Side-chain replacements in a minibinder against CheX

The target was the chemotaxis protein CheX from an unclassified Ammoniphilus, possibly only one domain of it.

Target sequence: MDEKIAPIIEGTLESISTIIPLPVSFQSPTWFKAPVHQKELGVLVSLTGDLHIRFILDGKMDTLCKLGESMFGMQLDNQMLESFAGELGNMIVGNLSTYLAGRGYVIDITPPTVMVGETKLYGFDQAVSIPFEMETIGQLNMVIIIDKD

Starting minibinder, 84 residues: MRRVRDRLVFAVRTPDGEVSEPLEIEFAAFLAELREARRAHPDPVVTRFPDPPPDAPYFPLAEIRVGGRTFILMRRRILDEEER

Backbone model:
């Protein structure tokens, strides 16, 4: 077991559960090698400094639309939806970064990058995929990319 | 060349009526307060605004009126001056 990655995975699960105000069910983390294949909408947020980790929140537009509607009580158009996804990714990773800073890591968080449309991301050895389900809403996937330098 | 970035901003107006200016708050706080207001008051009124003018740097997109409070989704447009 990678001692470095386990607390990052656990912190990510807790952050998602805290940020999303609905019951969340997690599937078992799955390791995989490049590329990350993101189909519709992805949000890239990175931690830099003592740690070099990329996070990709990946999901269908319809799922994000339903989540946004649940959270706001109104339907989001595409412009609002892309910004919402970015802010959601930022909140999840930001909450995790606060947790890590409390453990003595000197880290920074990058602004979210929203990727619209089919994208393949290369340039890493291993990543973890953590799918999570929100009942009546749908599934999103959190990808954690561990960079070696 | 001018770069334009749009960001969604979250604000709340208190029940002091139309003279109150909306107060920007963090996304997490916005959602928590909206959730509590919706739990206590099941009939929110949603208003969507027309598309903002292209040059408007700060403009409302929608508001949700619930429990005497107004929850506002704003657009903040950021212009990148280094490309002028």
């Amino acid at each position: 077991m990678d001692e470095k990655i386990a607390p990052i995975i656990e912190g990510t699960l807790e952050s998602i559960s805290t940020i999303i105000p609905l019951p969340v069910s997690f599937q078992s983390p799955t390791w995989f090698k490049a590329p990350v294949h993101q189909k519709e909408l992805g949000v890239l947020v990175s931690l830099t400094g003592d740690l070099h980790i990329r996070f990709i929140l990946d999901g269908k537009m319809d799922t994000l639309c339903k989540l946004g509607e649940s959270m706001f009580g109104m339907q989001l158009d595409n412009q609002m939806l892309e910004s919402f996804a970015g802010e959601l990714g930022n909140m999840i990773v930001g909450n995790l970064s606060t947790y890590l800073a409390g453990r003595g890591y000197v880290i920074d968080i990058t602004p979210p990058t929203v990727m619209v449309g089919e994208t393949k991301l290369y340039g890493f050895d291993q990543a973890v995929s953590i799918p999570f389900e929100m009942e009546t809403i749908g599934q999103l996937n959190m990808v954690i990319i561990i960079d070696k330098d | 060349m001018r770069r334009v970035r749009d960001r969604l901003v979250f604000a709340v107006r208190t029940p002091d009526g139309e003279v109150s200016e909306p107060l920007e708050i963090e996304f997490a706080a916005f959602l928590a307060e909206l959730r509590e207001a919706r739990r206590a008051h099941p009939d929110p009124v949603v208003t969507r605004f027309p598309d903002p003018p292209p040059d408007a740097p700060y403009f409302p997109l929608a508001e949700i009126r619930v429990g005497g409070r107004t929850f506002i989704l704003m657009r903040r447009r950021i212009l990148d001056e280094e490309e002028r």

The site on the target comprised the helical residues Ser70, Met71, Phe72, Gln79, Met80, Ser83, Phe84, Glu87 and Met91, together with loop residues including Pro21, Met74 and Gln75. The binder met it with a helix and several strands. All structures and binding effects described here were computed, and none was tested by experiment. Each trial made its replacements in the running best, initially the starting design, and was compared with it.

Trial 1. p.Leu8Ala was expected to hurt binding greatly. Leu8, on the binder's first strand, had rested against target Ser83, and the alanine variant could not be placed reliably on the target. A methyl group probably reached too short a distance to fill the space that leucine had occupied.

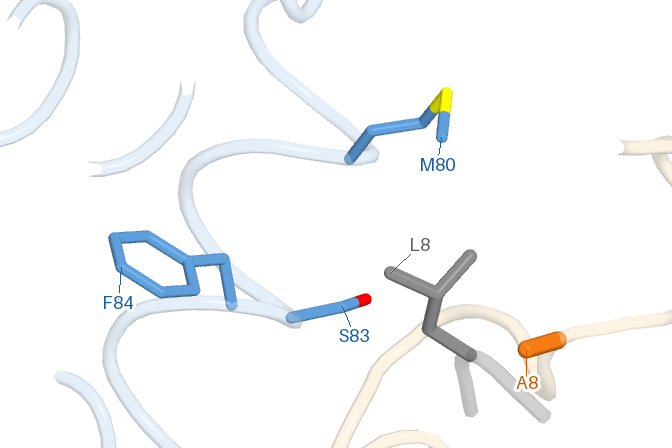
Close-up of p.Leu8Ala near target Met80, Ser83 and Phe84, with the old side chain gray, the new one orange and target residues blue. Dashes in these pictures mark polar contacts in a single prediction; the text counts only contacts that most of the models share.

Trial 2. p.Asp6Leu was expected to hurt. Asp6, also on the first strand, had only grazed target Gln79 and Ser83, yet exchanging its carboxylate for a branched hydrocarbon left the binding arrangement uncertain. Such faint contacts did not explain the loss.

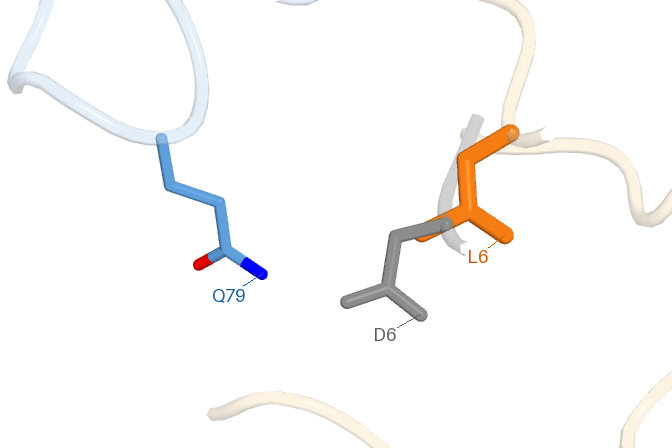
Close-up of p.Asp6Leu beside target Gln79.

Trial 3. With p.Ala62Phe, binding was expected to suffer. Ala62, on the binder's third strand, had lain against target Met74, and no dependable complex emerged for the variant. Where a methyl group already reached the target, there may have been no room for an aromatic ring.

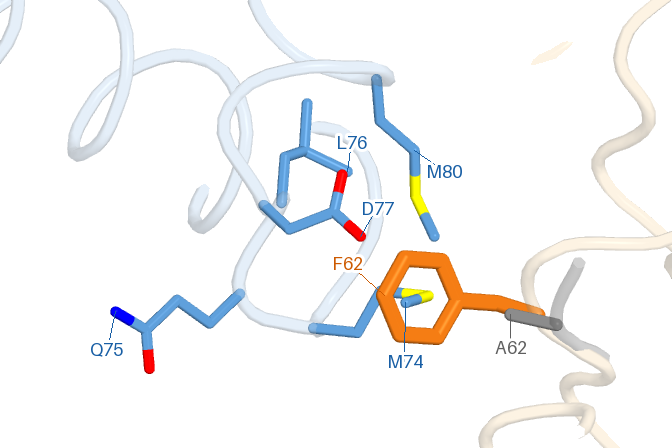
p.Ala62Phe laid onto the earlier design's pose, near target Met74, Leu76 and Met80.

Trial 4. The pair p.Ala62Asp/p.Ile64Tyr was expected to hurt badly. Both third-strand residues had touched target Met74, and Ile64 had also met target Phe72. The variant's placement was unresolved. A charge and a bulky phenol plausibly suited this nonpolar patch poorly, although their effects could not be separated.

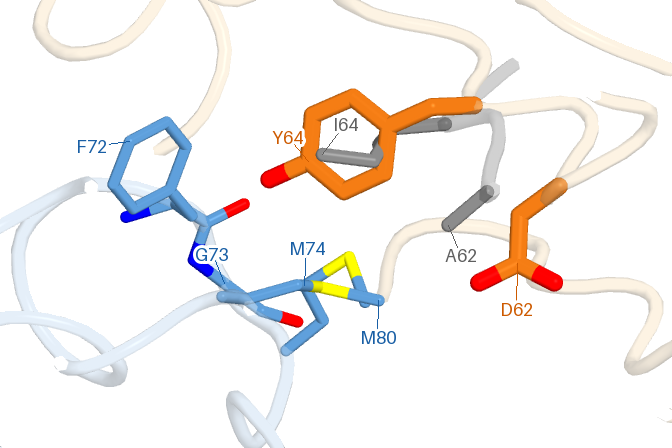
p.Ala62Asp/p.Ile64Tyr laid onto the earlier design's pose, near target Phe72 and Met74.

Trial 5. p.Phe27Ala was expected to help greatly, and it became the running best. In the binder's helix, Phe27 had contacted target Phe72, Phe84, Glu87 and Met91, whereas alanine kept only Glu87 and Met91. The ring may have crowded the interface, so that removing it let neighboring side chains settle. Consistent with this, binder Leu8 now also reached target Met80, and binder Leu31 reached target Met91.

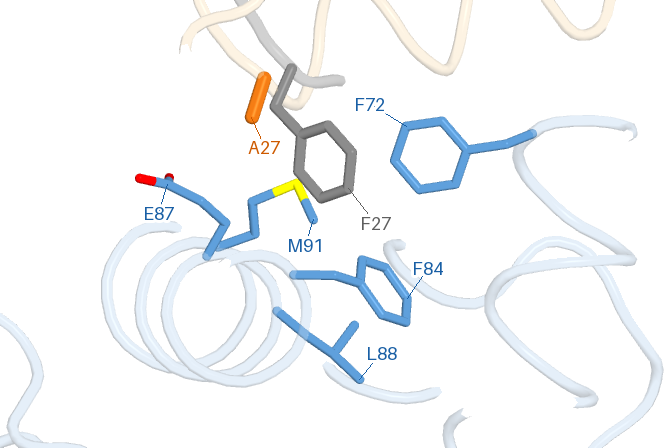
Close-up of p.Phe27Ala among target Phe72, Phe84, Glu87 and Met91.

Trial 6. p.Arg7Lys/p.Arg35Asn was expected to hurt considerably. Arg7, on the first strand, had formed a salt bridge with target Glu87, but the shorter lysine merely brushed target Met80 and Ser83. In the helix, Asn35 still lay against target Pro21, as arginine had. Binder Leu8 also lost target Ser83, and binder Val46 lost target Met74, suggesting a wider shift that could not be assigned to either replacement.

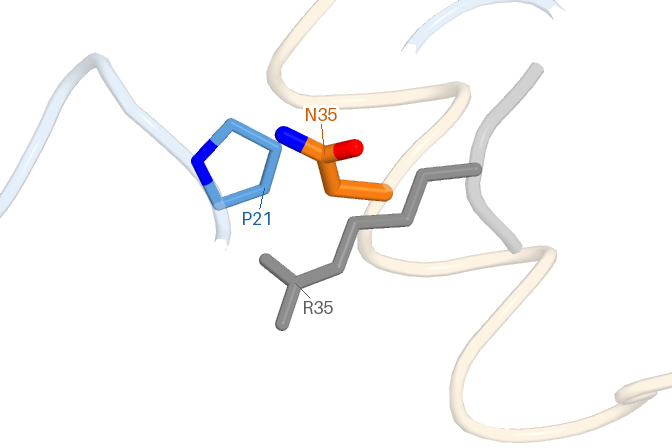
Close-up of p.Arg35Asn beside target Pro21.

Trial 7. For p.Leu8Met/p.Leu34Met, the expectation was severe harm to binding. Leu8 had sat against target Met80 and Ser83, and Leu34, in the helix, against target Phe72. The variant had no well-defined position on the target. Methionine is also hydrophobic but is unbranched and more flexible, so shape may have mattered at one or both positions.

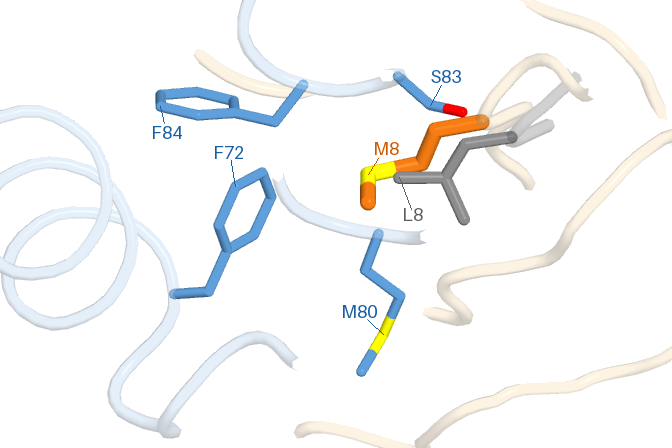
Close-up of p.Leu8Met near target Phe72, Met80, Ser83 and Phe84.

Trial 8. p.Phe10Glu/p.Val46Ile was expected to hurt greatly. Phe10, on the first strand, had contacted target Phe72 and Glu87, while Val46, on the second, had touched target Met74. No credible complex was obtained. Glutamate removed an aromatic contact and brought like charges together, a likelier cause than the extra carbon of isoleucine, though neither was tried alone.

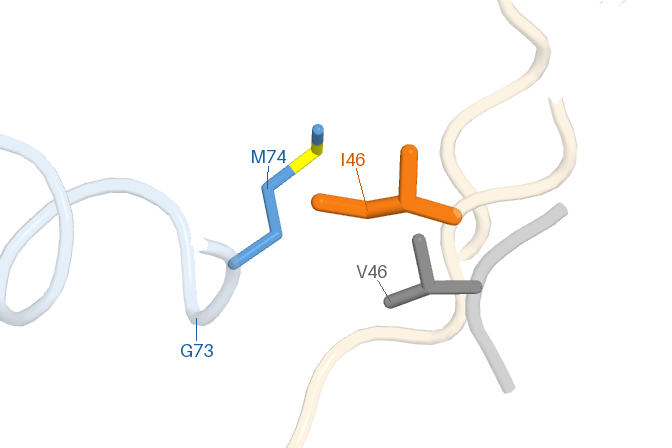
p.Val46Ile laid onto the earlier design's pose, beside target Gly73 and Met74.

Trial 9. The helix replacements p.Ala27Asn/p.Leu34Ala were expected to do substantial harm. Ala27 had fitted against target Glu87 and Met91, and Leu34 against target Phe72; afterwards the binder's placement was in doubt. Asparagine may have brought back crowding, or alanine may have left the target's ring uncovered.

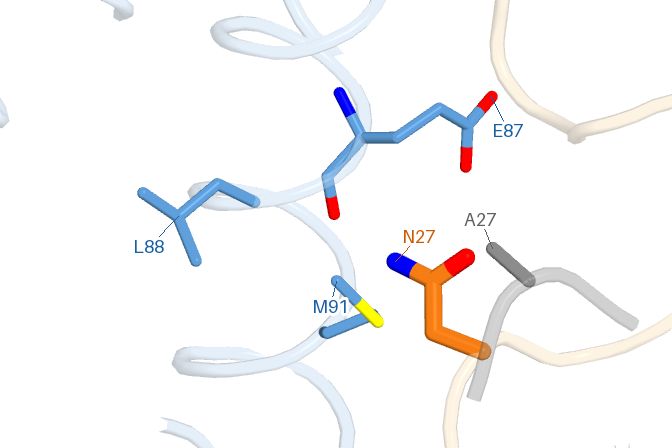
p.Ala27Asn laid onto the earlier design's pose, near target Glu87, Leu88 and Met91.

Trial 10. p.Leu31Pro was expected to hurt severely. Leu31 had spanned target Met71, Phe72 and Met91, and the proline variant gave no trustworthy binding arrangement. Proline lacks both leucine's reach and the backbone NH that a helix uses for hydrogen bonding, so it probably disturbed the helix as well as the contact.

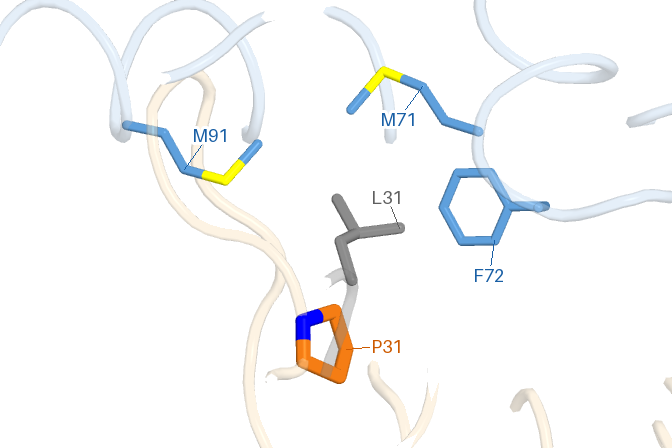
p.Leu31Pro laid onto the earlier design's pose, near target Met71, Phe72 and Met91.

Trial 11. p.Leu8Ser was expected to hurt by a wide margin. In place of leucine's packing against target Met80 and Ser83, serine hydrogen-bonded to the backbone and side chain of Ser83 and touched target Glu87. Binder Met1 gained contact with target Met115 and Thr119, and binder Arg2 formed a salt bridge with target Glu82. However, binder Arg7 lost its bridge to Glu87, and binder Leu73 left target Phe72 and Met74. The binder seemed to have shifted, with the new contacts failing to repay the lost hydrophobic packing.

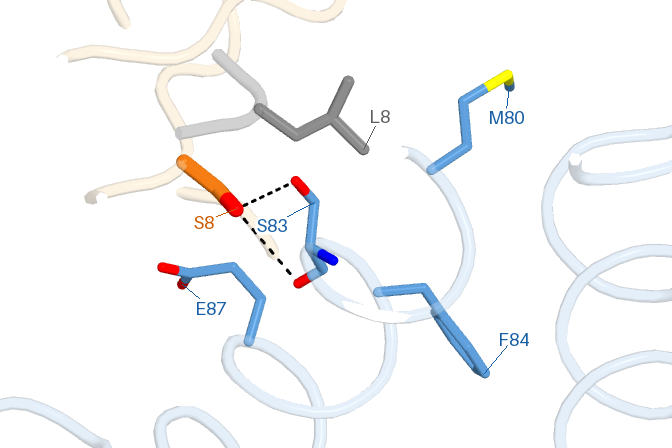
Close-up of p.Leu8Ser among target Met80, Ser83, Phe84 and Glu87.

Trial 12. Binding was expected to suffer greatly from p.Phe30Ser/p.Arg48Tyr. Phe30, in the helix, had leaned on target Phe72, and Arg48, on the second strand, had hydrogen-bonded to the backbone of target Gln75. The variant could not be positioned with confidence. Serine offered little nonpolar surface and tyrosine lacked arginine's flexible reach, so either could have been responsible.

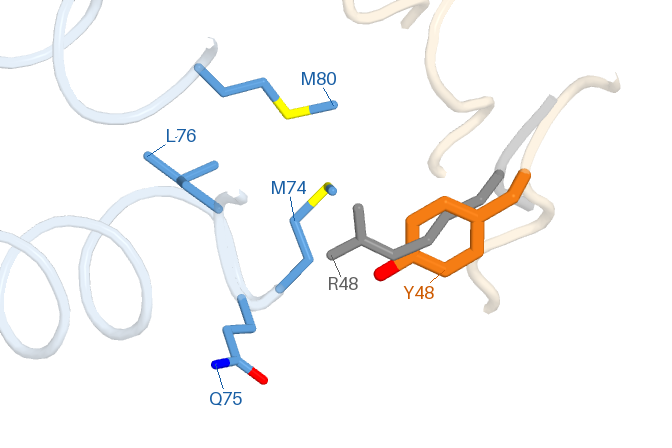
p.Arg48Tyr laid onto the earlier design's pose, near target Met74, Gln75 and Leu76.

Trial 13. p.Arg38Glu was expected to hurt badly. From the binder's helix, Arg38 had hydrogen-bonded to the backbone of target Ser70 and lain against target Phe72. Reversing the charge left the complex ill-defined. Arginine can donate hydrogen bonds to backbone carbonyls, which glutamate would probably repel.

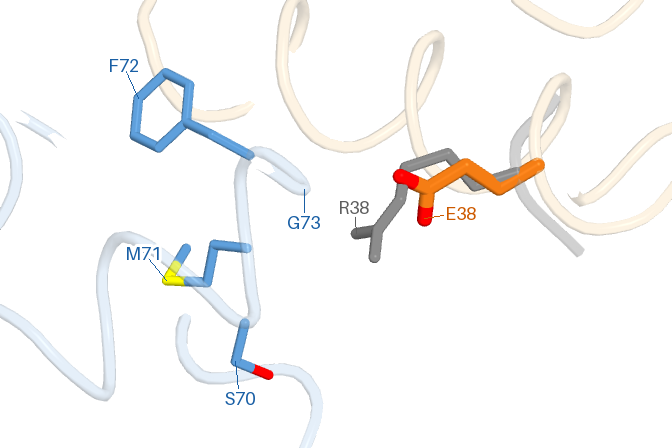
p.Arg38Glu laid onto the earlier design's pose, near target Ser70, Met71 and Phe72.

Trial 14. p.Arg38Tyr/p.Pro44Ala was expected to cause a large loss of binding, and it yielded no reliable placement. Tyrosine probably could not reproduce the bond from Arg38 to the backbone of target Ser70, even if its ring suited target Phe72. Pro44, in a binder loop, had made no persistent target contact, but replacing it could have loosened the fold.

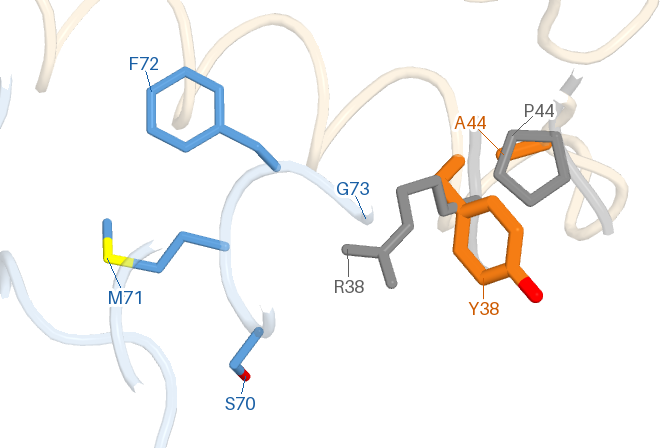
p.Arg38Tyr/p.Pro44Ala laid onto the earlier design's pose, near target Ser70, Met71 and Phe72.

Trial 15. p.Asp6Phe/p.Arg75Gly was expected to help, and it became the running best, with Ala27 retained. Asp6 had by then been hydrogen-bonded to target Gln79; Phe6 made a backbone hydrogen bond to that residue and packed against both it and target Met80. Arg75, on the binder's fourth strand, had only skimmed Gln79, and glycine made no lasting contact. The gain came despite loss of the salt bridge between binder Arg7 and target Glu87. The ring's broad face may have contributed, but neither replacement was isolated, and the leucine of trial 2 suggested that hydrophobicity alone was not enough.

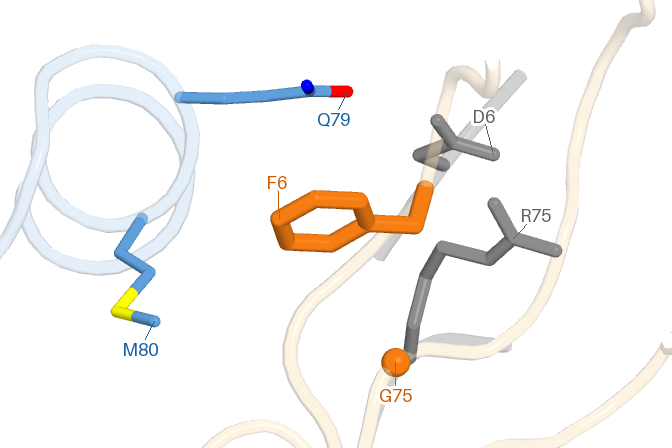
Close-up of p.Asp6Phe/p.Arg75Gly near target Gln79 and Met80.

Trial 16. p.Phe10Gln/p.Leu31Pro was expected to hurt heavily. Phe10 had covered target Phe72 and Glu87, and Leu31 had met target Met71, Phe72 and Met91. No convincing complex formed in the prediction. Since the proline had been damaging alone in trial 10, little could be inferred about glutamine.

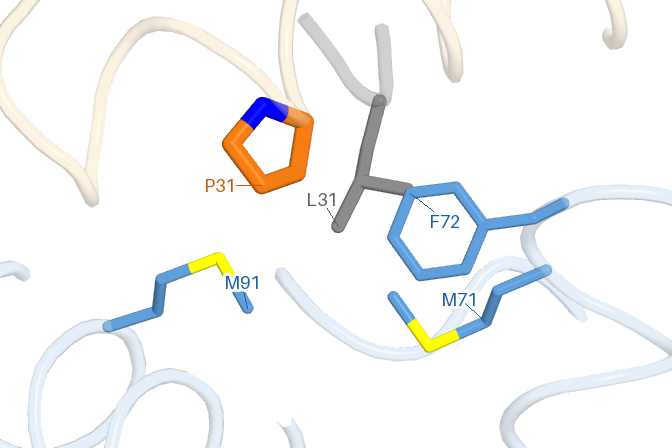
Close-up of p.Leu31Pro near target Met71, Phe72 and Met91.

Trial 17. Marked harm was expected from p.Leu34Ser. Leu34 had pressed against target Phe72, and with serine the binder's position was uncertain. A small polar group was presumably a poor partner for the ring. Together with the paired methionine and alanine variants, this suggested that leucine's size and shape suited the spot.

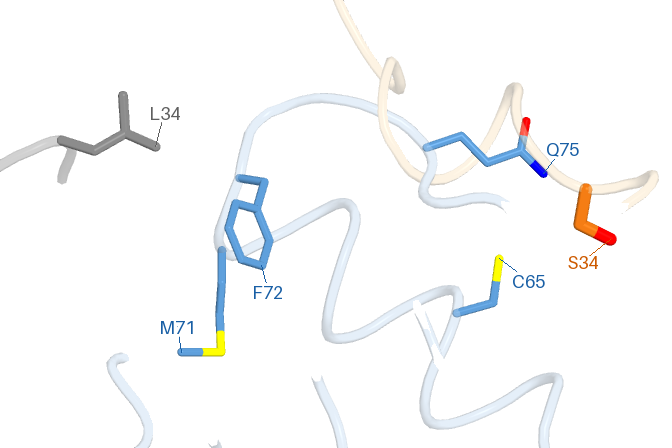
p.Leu34Ser laid onto the earlier design's pose, near target Met71 and Phe72.

Trial 18. p.Phe10Leu was expected to hurt greatly. Leucine kept the contact with target Phe72 but no longer reached target Glu87, and binder Leu8 lost touch with target Met80. The larger, flat ring apparently bridged the two target residues and may have supported its neighbor on the strand.

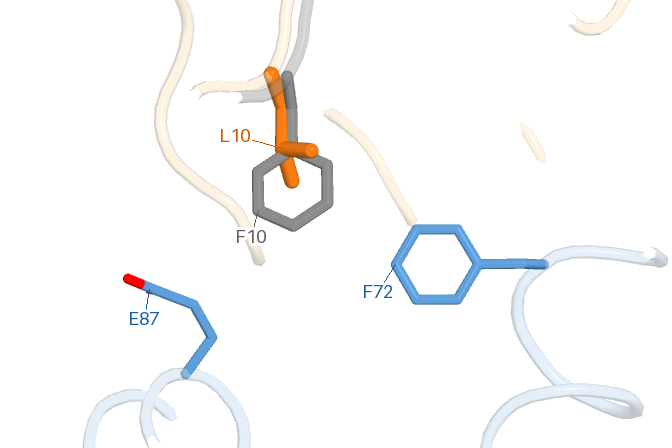
Close-up of p.Phe10Leu with target Phe72 and Glu87.

Trial 19. p.Arg38Asp was expected to hurt severely. Arg38 had been hydrogen-bonded to the backbone of target Ser70 and Met71, and the aspartate variant could not be placed with any certainty. As with glutamate and tyrosine, the likely problem was loss of a long, positively charged hydrogen-bond donor.

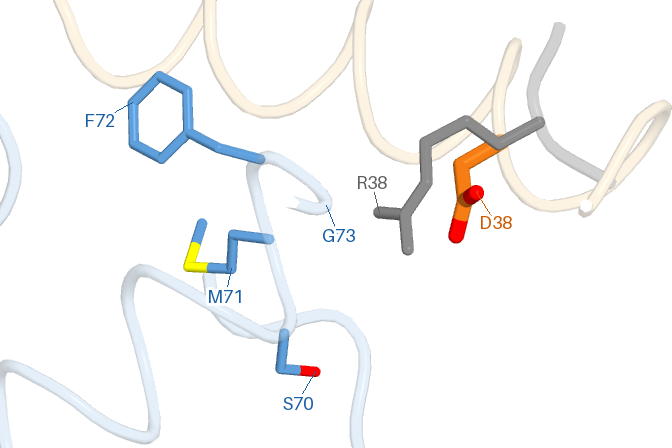
p.Arg38Asp laid onto the earlier design's pose, near target Ser70, Met71 and Phe72.

The best design overall was that of trial 15, carrying p.Asp6Phe/p.Phe27Ala/p.Arg75Gly. It was expected to bind far better than the starting design, and its interface was predicted with confidence.

Final sequence: MRRVRFRLVFAVRTPDGEVSEPLEIEAAAFLAELREARRAHPDPVVTRFPDPPPDAPYFPLAEIRVGGRTFILMGRRILDEEER

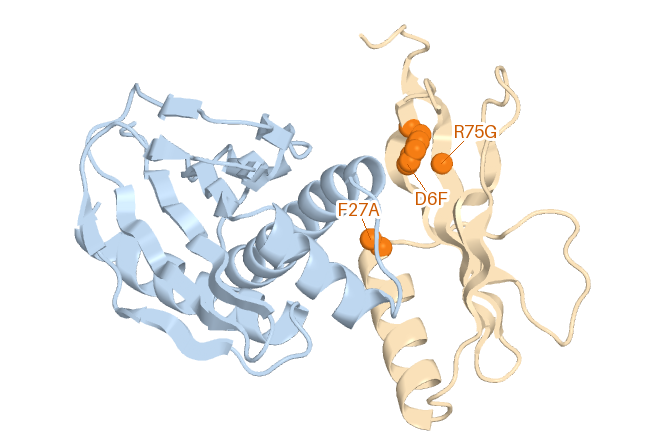
The whole final complex, with the target pale blue, the binder pale orange and the side chains that differ from the start as orange spheres.

The predictions favored close hydrophobic cover of target Phe72, supplied by binder Phe10, Phe30, Leu31, Leu34 and Leu73. Single replacements supported an aromatic ring at position 10 and leucine at 31 and 34. Binder Val46, Ala62, Ile64 and Leu73 covered target Met74. Small side chains were preferred at 62 and at 27, where alanine outperformed a ring that touched more of the target.

Along the first strand, the predictions favored leucine at binder position 8, against target Met80, Ser83 and Phe84, and Phe6 against target Gln79 and Met80, at least in combination with Gly75. Binder residues 4, 6 and 8 added backbone hydrogen bonds to target Gln79 or Ser83. Arginine was preferred at binder position 38, bonding to the backbone of target Ser70 and Met71. Binder Arg48 similarly held the backbone of target Gln75, though it was never replaced alone, while the salt bridge from binder Arg7 appeared dispensable.

On these predictions, the changes to avoid were bulky rings at binder positions 27 and 62, proline at 31, acids at 38, and smaller or polar side chains at 8, 10 and 34.